An isoleucine with charged side chains for neighbours marks this site on a protein-tyrosine-phosphatase from Leptospiraceae. The binder is a helical minibinder of 64 residues.

The target sequence, which may be a single domain of the protein: MQSVLFVCLGNICRSPLAQGLFEHKIESAGLAPHFDADSAGTSGWHEGEPPHSGSIAVARKYGISIEKQRSRPVHAKDGEIFDFIIAMDASNRDSLLHEFRFPKEKIHLMRDFSLAPNAKKGLAVPDPWGKTGEAFETVYAILDEAIGGFIAFLREQRKG

The starting binder: MIHHLNWLKMTDEELEEYMSNAPFRDYLEFAWKVFDWIEEKGTKEQEERFLRIFRKARKNRAAR

This is the structural model for those sequences.
Amino acid sequence: MQSVLFVCLGNICRSPLAQGLFEHKIESAGLAPHFDADSAGTSGWHEGEPPHSGSIAVARKYGISIEKQRSRPVHAKDGEIFDFIIAMDASNRDSLLHEFRFPKEKIHLMRDFSLAPNAKKGLAVPDPWGKTGEAFETVYAILDEAIGGFIAFLREQRKG
Amino acid sequence: MIHHLNWLKMTDEELEEYMSNAPFRDYLEFAWKVFDWIEEKGTKEQEERFLRIFRKARKNRAAR
Repeated sequence: MQSVLFVCLGNICRSPLAQGLFEHKIESAGLAPHFDADSAGTSGWHEGEPPHSGSIAVARKYGISIEKQRSRPVHAKDGEIFDFIIAMDASNRDSLLHEFRFPKEKIHLMRDFSLAPNAKKGLAVPDPWGKTGEAFETVYAILDEAIGGFIAFLREQRKG
Repeated sequence: MIHHLNWLKMTDEELEEYMSNAPFRDYLEFAWKVFDWIEEKGTKEQEERFLRIFRKARKNRAAR
């Protein structure tokens, strides 16, 4: 049993969608008994709020329900609890490293797992905050592909 | 989820068993609430005790 934490700034747009996509994909793949997941924000600005309506809408469009999630700040003990801590961008990663002082080896950028032909290290999942529904569709597509790559990595790790 | 203040009345074995076997969400929220209580009101002895048991439970969960 391994645990995964998805992290963005506010825990309302990107990381709730990443959590929902991951949970959906591991359930479909028969991997759900092996992984637990959560999401959190590097800030507490939206603590207790549901995901952004744009993220809820795009997830629902693809058969994924995230509306029961509630935003929470990263807790100091998350660095001990979670095996994988997946940041949506470099700013999130830098906060986890320097503000929260989590172990470097547990922290990863979401898109570093991408297997797309144009994949590069260091790419961000763009923040759709304050933008139209097209921005949320773009975030979904990026996460769908990158989480697919992350699950492929997890399967290879389990083989030994 | 059991109420987090119950941790004050539980034995080490009861705490370890609960945290090792609880559903992930219940385990996570229980641990956070106990750590938050300890930070605000707990003694160093209580913190050391809970940390030791928590880390033992985490190892048990990872091994499953």

At the outset, the binder's third helix sets Phe24 and Leu28 against target Phe82, while its Arg25 pairs with target Asp38. The fourth helix brings Phe54 onto target Glu80 and Ile81. Every structure and outcome here comes from computer prediction and an assessment of the modelled interface, with nothing measured. Each candidate makes substitutions in the parent, meaning the best binder so far.

What happens with Ala31Leu and Arg64Gln, when Ala31 has no steady partner and the terminal Arg64 only grazes target Met1?

The predicted effect is positive, and both substitutions pass into the new parent. Leu31 reaches target Ile81, which binder Leu28 lets go, and the backbones of Gln64 and Arg61 hydrogen-bond to that of target Met1. Either the larger nonpolar side chain or the better-seated tail could explain the gain.

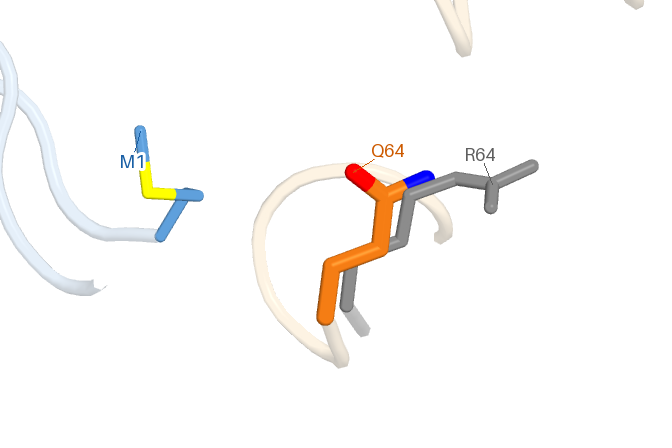
Arg64Gln near target Met1, with the old side chain gray, the new one orange and the target blue. Throughout, dashed lines are the polar contacts of just the one model drawn; only those that persist from model to model count as bonds in the text.

Binder Phe35 rests on target Lys77, and binder Asp36 hydrogen-bonds to target His75. How do Phe35Glu and Asp36Thr fare?

The candidate scores below the parent. Glu35 makes a salt bridge with Lys77, but Thr36 loses His75, and binder Trp32 loses its hydrogen bond to target Asp78. An exposed ion pair, competing with water, may be too little compensation.

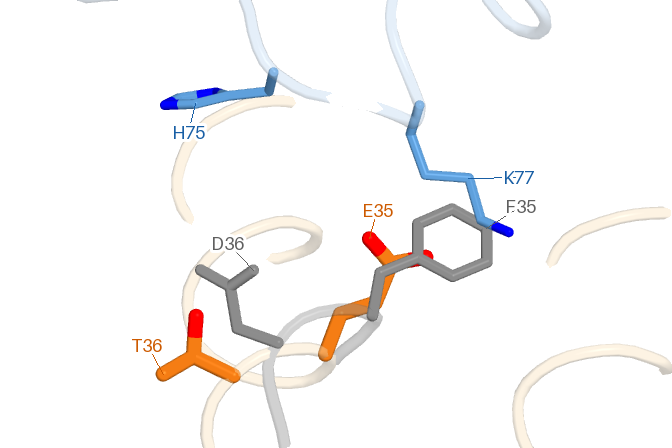
Phe35Glu and Asp36Thr beside target His75 and Lys77.

What follows from Leu31Tyr and Arg58Leu, given that Leu31 touches target Ile81 and Arg58 engages both the backbone and the carboxylate of target Glu80?

Predicted affinity falls sharply. Tyr31 spreads over target His75, Lys77 and Ile81 and bonds to Asp78, while Leu58 lies against Glu80 and Ile81. Binder Trp32 and Asp36 lose their hydrogen bonds, however, so the added packing probably comes at too high a price in polar contacts.

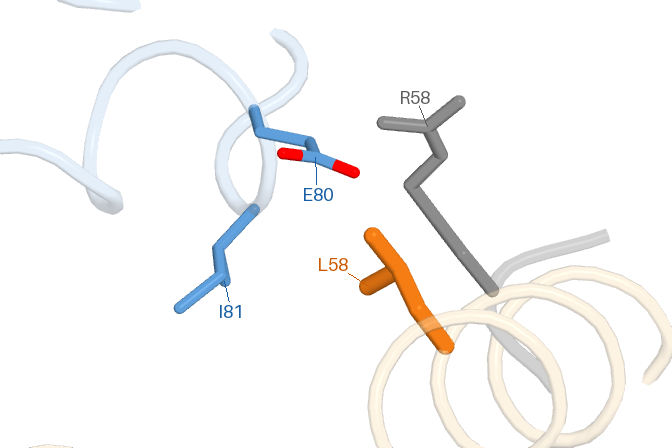
Arg58Leu with target Glu80 and Ile81.

Phe24 covers target Ser3, Asp36, Ala37 and Phe82, and Arg55 forms a salt bridge with target Glu80. What do Phe24Lys and Arg55Lys do?

This candidate is predicted to bind far worse, and it cannot be placed reliably on the target. A charged amine plausibly suits the ring's seat poorly, although the change at position 55 may share the blame.

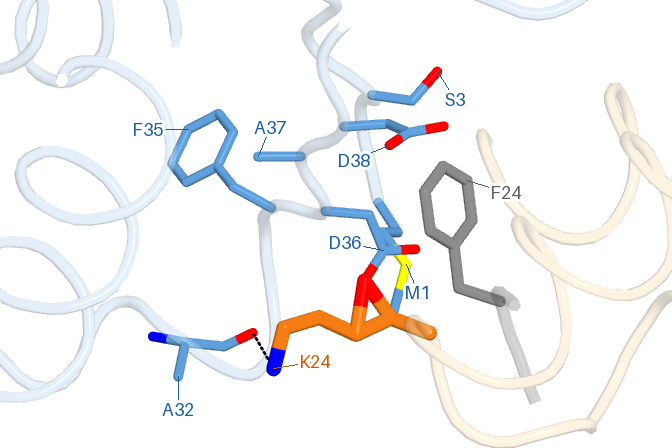
Phe24Lys among target residues including Ser3, Asp36, Ala37 and Asp38.

And if Arg55Lys comes with Ala62Tyr, altering the same bridge and an alanine that just brushes target Met1?

The predicted effect is negative. Tyr62 meets target Gln2 and hydrogen-bonds to target Asp36, but Lys55 holds no steady contact and binder Phe24 slips off target Ser3. Lysine keeps the charge, yet may lack the reach and broad bonding group that arginine offers Glu80.

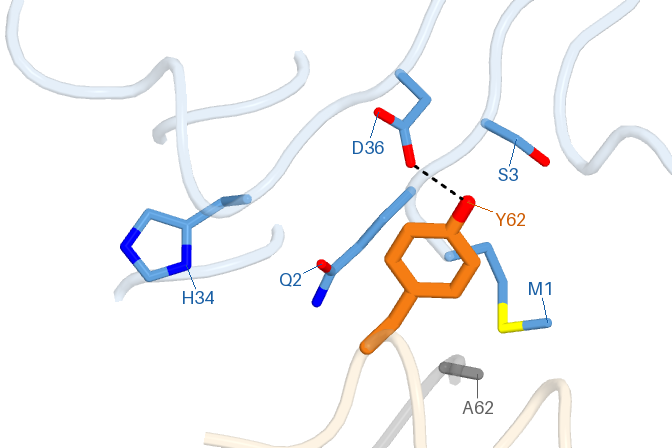
Ala62Tyr near target Met1, Gln2 and Asp36.

How does the binder respond to Phe35Leu and Arg61Phe, which replace the ring on target Lys77 and a residue whose backbone bonds to target Met1?

It scores far below the parent, with no dependable arrangement of the complex. Leucine lacks an aromatic face for the lysine, and phenylalanine may disturb the end of the fourth helix, but these possibilities cannot be separated.

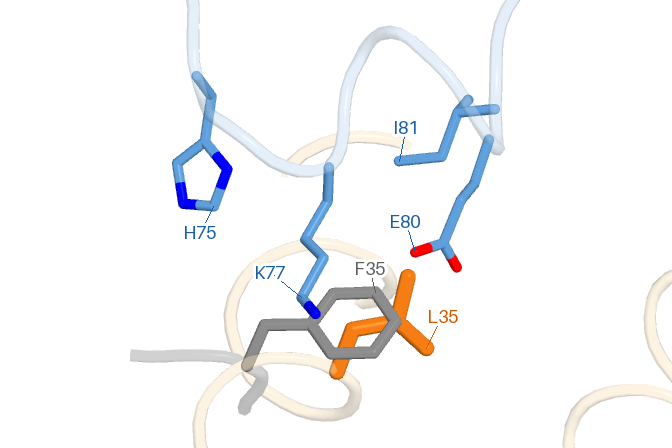
Phe35Leu with target His75, Lys77, Glu80 and Ile81.

Phe54 lies across target Glu80 and Ile81, while Arg61 has its backbone bond to target Met1. Where do Phe54Val and Arg61Lys lead?

They lead to a steep fall in predicted affinity. Val54 makes no lasting contact, and binder Arg58 loses the Glu80 backbone. Lys61 touches Met1, and binder Glu47 and Leu51 find target Lys77 and Glu80, respectively. The binder seems to shift, perhaps because valine cannot fill the space the ring leaves.

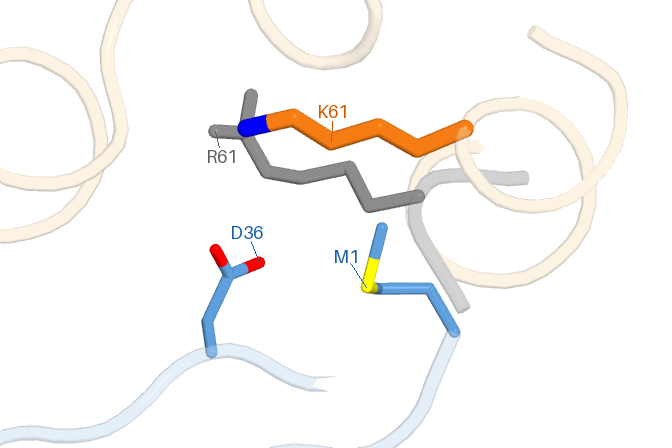
Arg61Lys near target Met1 and Asp36, with the old binder laid onto the new pose.

What of Phe24Tyr and Phe35Tyr, which add hydroxyls to the ring beside target Ser3 and Phe82 and the ring on target Lys77?

The predicted effect is strongly negative, and the binder's position becomes uncertain. A hydroxyl buried without a partner is costly, which might apply at the more enclosed position 24, though neither substitution is tested alone.

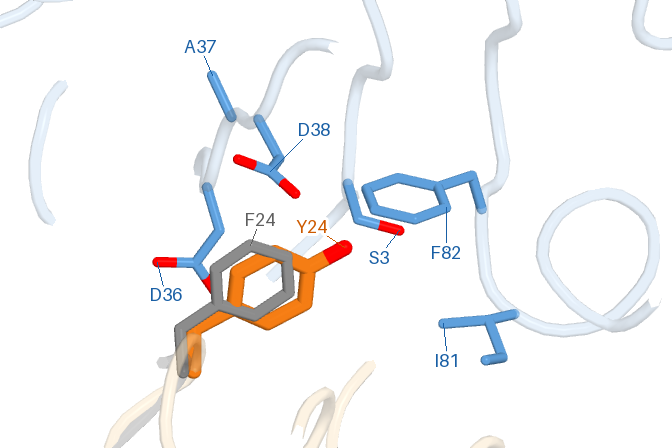
Phe24Tyr, laid onto the parent's pose, among target residues including Ser3, Asp36 and Phe82.

Leu31 contacts target Ile81, one helical turn from Phe35 on target Lys77. What comes of redistributing their bulk with Leu31Ala and Phe35Trp?

Predicted affinity is about unchanged, and the parent stays. Ala31 hardly reaches Ile81, but Trp35 spans both Lys77 and Ile81. The larger ring appears to supply what the smaller neighbour gives up.

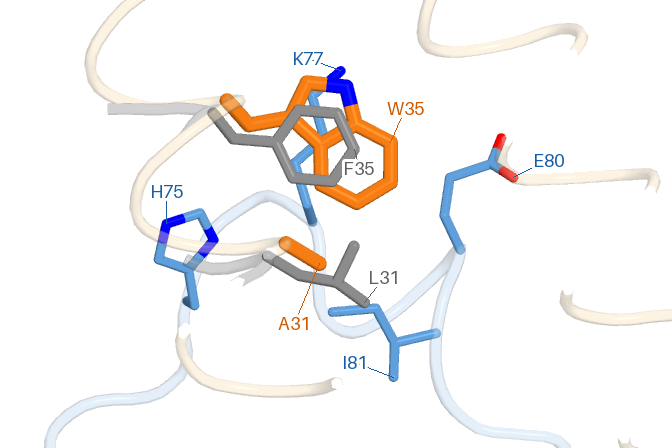
Leu31Ala and Phe35Trp with target His75, Lys77, Glu80 and Ile81.

How do Phe54Arg and Arg55Gly score, replacing the ring over target Glu80 and Ile81 and the adjacent salt bridge to Glu80?

They score far below the parent, and no trustworthy binding mode emerges. Moving the positive charge along by one residue sacrifices nonpolar cover for Ile81, and glycine tends to loosen helices, so both could contribute.

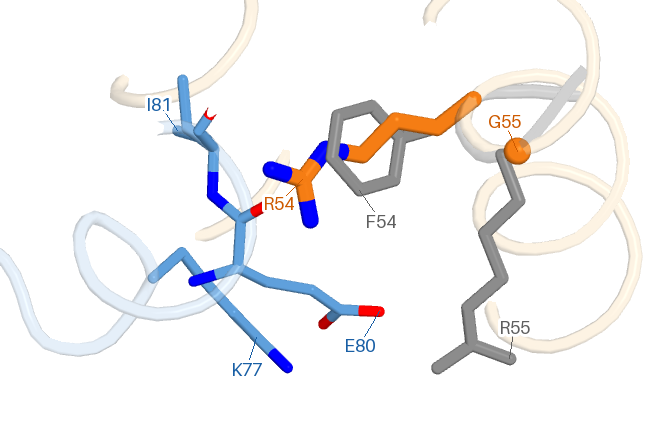
Phe54Arg and Arg55Gly, laid onto the parent's pose, beside target Lys77, Glu80 and Ile81.

Leu28 sits against target Asp38 and Phe82, while Trp32 leans on target Arg72 and His75 and bonds to Asp78. What is the effect of Leu28His and Trp32His?

Predicted binding is much worse, with the complex too uncertain to interpret. The polar imidazoles are probably poor replacements for hydrophobic side chains in the middle of the contact face.

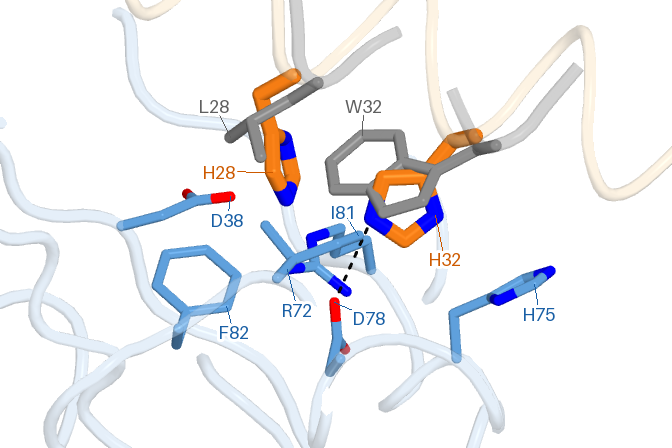
Leu28His and Trp32His among target residues including Asp38, Arg72, His75 and Phe82.

What about Phe24Gln with Arg58Leu, which exchange the ring by target Ser3 and Phe82 and an arginine that holds target Glu80?

Predicted affinity drops a long way, and the binder finds no convincing placement. Both positions have featured in earlier large losses, which suggests a preference for phenylalanine at 24 and arginine at 58 without showing which matters more.

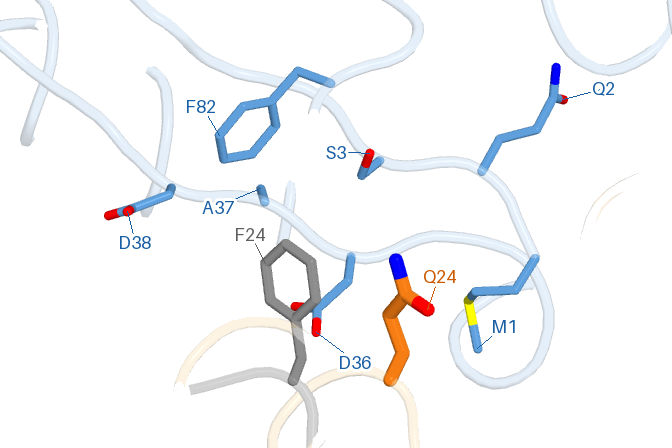
Phe24Gln near target Ser3, Asp36, Ala37 and Phe82.

Binder Asp36 bonds to target His75, and Ala62 skims target Met1. How do Asp36Ser and Ala62Ser compare?

The candidate scores roughly level with the parent and is not kept. Ser36 releases His75, and Ser62 still only skims Met1. Binder Trp32 and Arg61 lose their hydrogen bonds, while Arg25 gains one to the backbone of target Ala37. The bond to His75 thus seems dispensable in this setting.

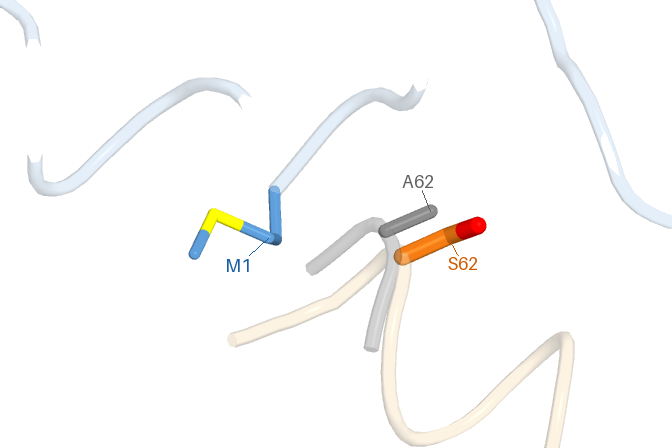
Ala62Ser next to target Met1.

Suppose Asp36Ser is paired with Arg61His, changing the residues bonded to target His75 and the Met1 backbone. What then?

The predicted effect is large and negative, and the modelled complex is unreliable. Since Ser36 is tolerated in the previous candidate, suspicion falls on His61 or the combination. A bond made through the backbone does not explain why this side chain should matter.

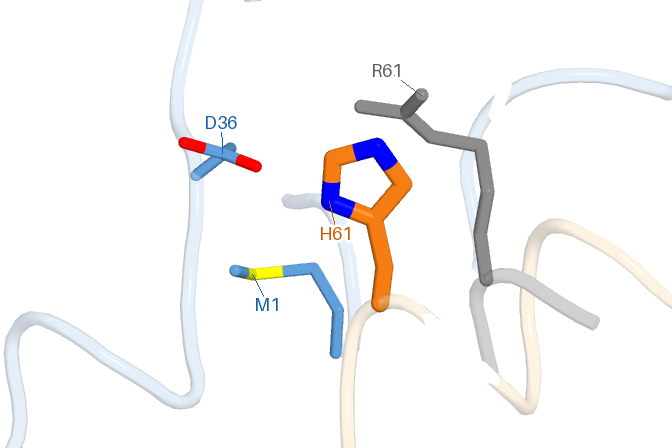
Arg61His with target Met1 and Asp36.

What results from Trp32Leu and Ala62Ser, where the tryptophan touches target Arg72 and His75 and bonds to Asp78, and the alanine is at the edge of target Met1?

Predicted affinity rises greatly, and this candidate becomes the parent. Leu32 keeps Arg72 and His75 without the Asp78 bond, binder Leu28 regains target Ile81, and the Ser62 backbone bonds to that of Met1. Ala62Ser brings no gain alongside Asp36Ser, so the leucine is the likelier cause, perhaps letting the helix settle more snugly, but the serine's new bond may also count.

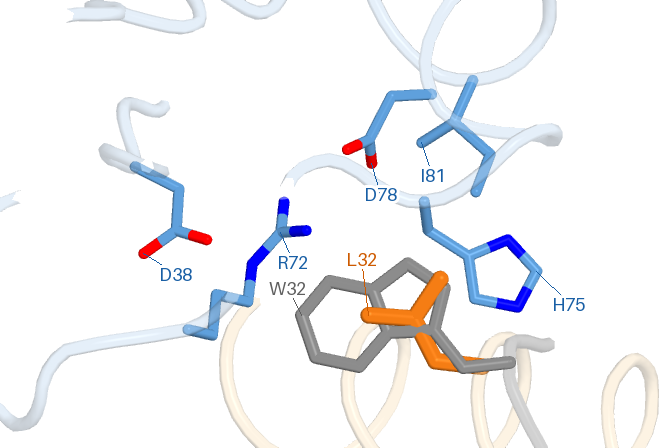
Trp32Leu among target Asp38, Arg72, His75, Asp78 and Ile81.

In this parent, Leu31 still meets target Ile81 and Phe35 target Lys77. What do Leu31Val and Phe35Trp change?

The predicted effect is about neutral, so neither is carried forward. Val31 touches Lys77 and Ile81, Trp35 covers target His75 and Lys77, and the backbone of binder Leu32 bonds to His75. Again, a smaller residue at 31 and a larger ring at 35 appear to balance.

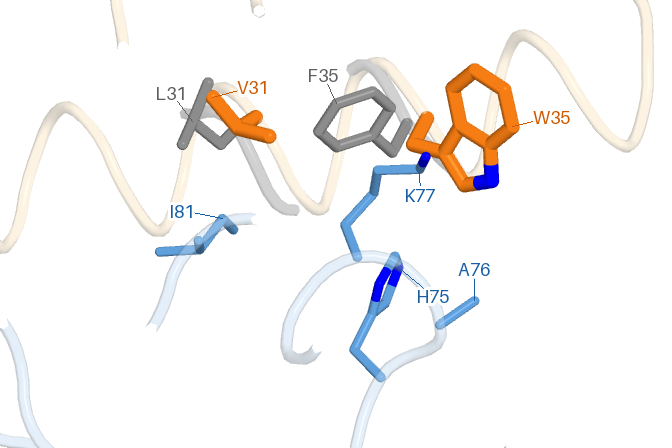
Leu31Val and Phe35Trp beside target His75, Ala76, Lys77 and Ile81.

Leu32 rests on target Arg72 and His75. Arg58 now bonds to the backbones of target Glu80 and Ile81 and pairs with Asp83, close to the like charge of Lys106. How do Leu32Gly and Arg58Glu perform?

The candidate is predicted to bind far worse and has no well-defined position. Glutamate might suit Lys106, but its side chain cannot donate those hydrogen bonds and would probably repel Asp83. Glycine also removes packing and may weaken the helix.

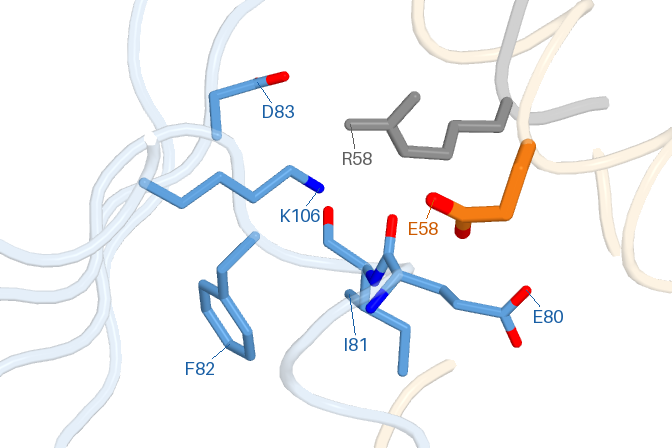
Arg58Glu with target Glu80, Ile81, Phe82, Asp83 and Lys106.

What do Leu32Arg and Asp36Glu bring, in place of the leucine on target Arg72 and His75 and the aspartate bonded to His75?

They bring a large fall in predicted affinity. Arg32 scarcely meets His75, Glu36 has no stable partner, and binder Leu28 leaves target Ile81, although binder Arg25 gains a salt bridge to target Glu23. A positive charge near Arg72 is plausibly unwelcome.

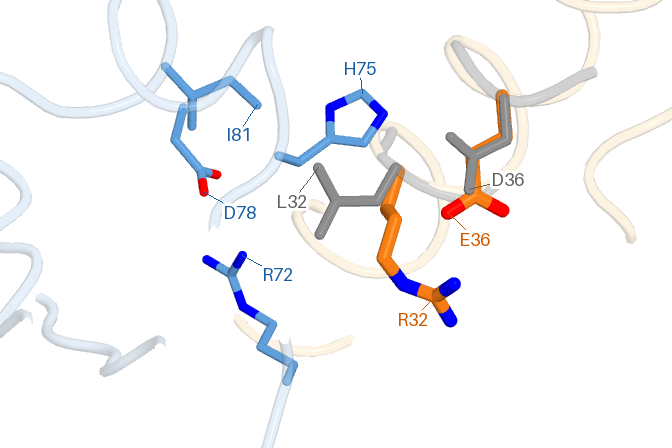
Leu32Arg and Asp36Glu near target Arg72, His75, Asp78 and Ile81.

Phe54 covers target Glu80 and Ile81, and Gln64 bonds to target Met1 through its backbone. Which way do Phe54Tyr and Gln64Lys move the design?

It scores below the parent. Lys64 preserves the backbone bond, whereas Tyr54 keeps Glu80 and loses Ile81. The hydroxyl may draw the ring away from the isoleucine, though an effect of the lysine cannot be excluded.

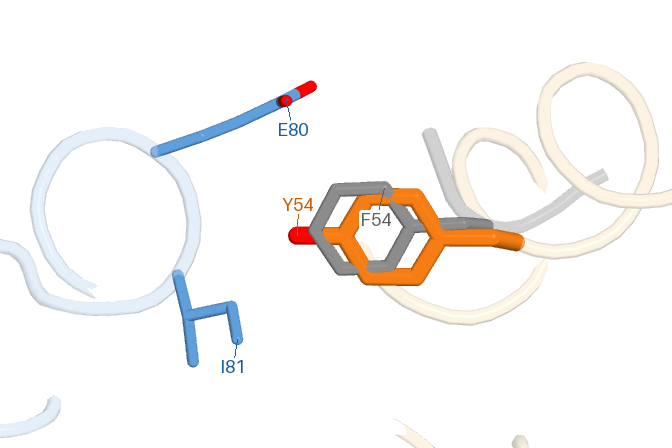
Phe54Tyr against target Glu80 and Ile81.

The best design overall carries Ala31Leu, Trp32Leu, Ala62Ser and Arg64Gln. It scores far above the starting binder, and its interface is predicted with confidence.

Its sequence: MIHHLNWLKMTDEELEEYMSNAPFRDYLEFLLKVFDWIEEKGTKEQEERFLRIFRKARKNRSAQ

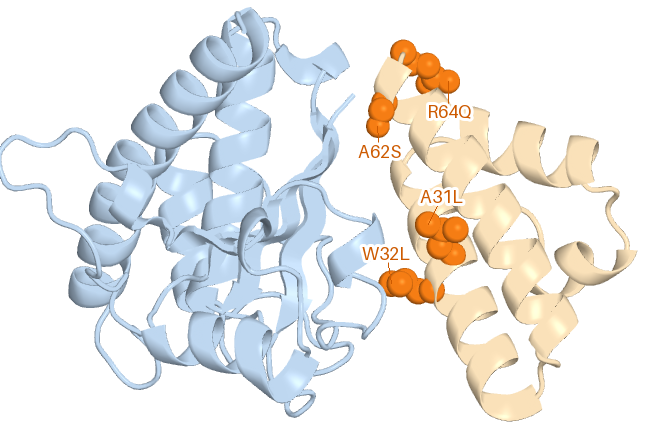
The whole final complex, with the target pale blue, the binder pale orange and the side chains that differ from the start as orange spheres.

The predictions favor a binder that covers target Ile81 and Phe82 with nonpolar side chains, here Phe24, Leu28, Leu31 and Phe54. Beside target Arg72 and His75, the best design has a compact, uncharged leucine at position 32. An aromatic ring at 35 suits target Lys77, and tryptophan there, with alanine or valine at 31, does about as well as phenylalanine with leucine.

Around that core, the predictions favor keeping arginines opposite the target's acids: Arg55 at Glu80, and Arg58 at Asp83 and the nearby backbone. Binder Arg25 likewise pairs with target Asp38, though it is never varied. Binder Ser62 and Gln64 hold target Met1 through backbone hydrogen bonds, while the bond from binder Asp36 to target His75 looks optional.

Because the substitutions come in pairs, the warnings rest on patterns. Candidates score lower when they put polar or charged groups at 24, 28 or 54, even a tyrosine hydroxyl at 24 or 54, or when they shrink 54, place glycine in a contact helix, put histidine or arginine at 32, or replace the arginines at 55, 58 or 61. On this surface, the predictions favor a well-fitted nonpolar core with its flanking arginines intact over extra contacts gained at their expense.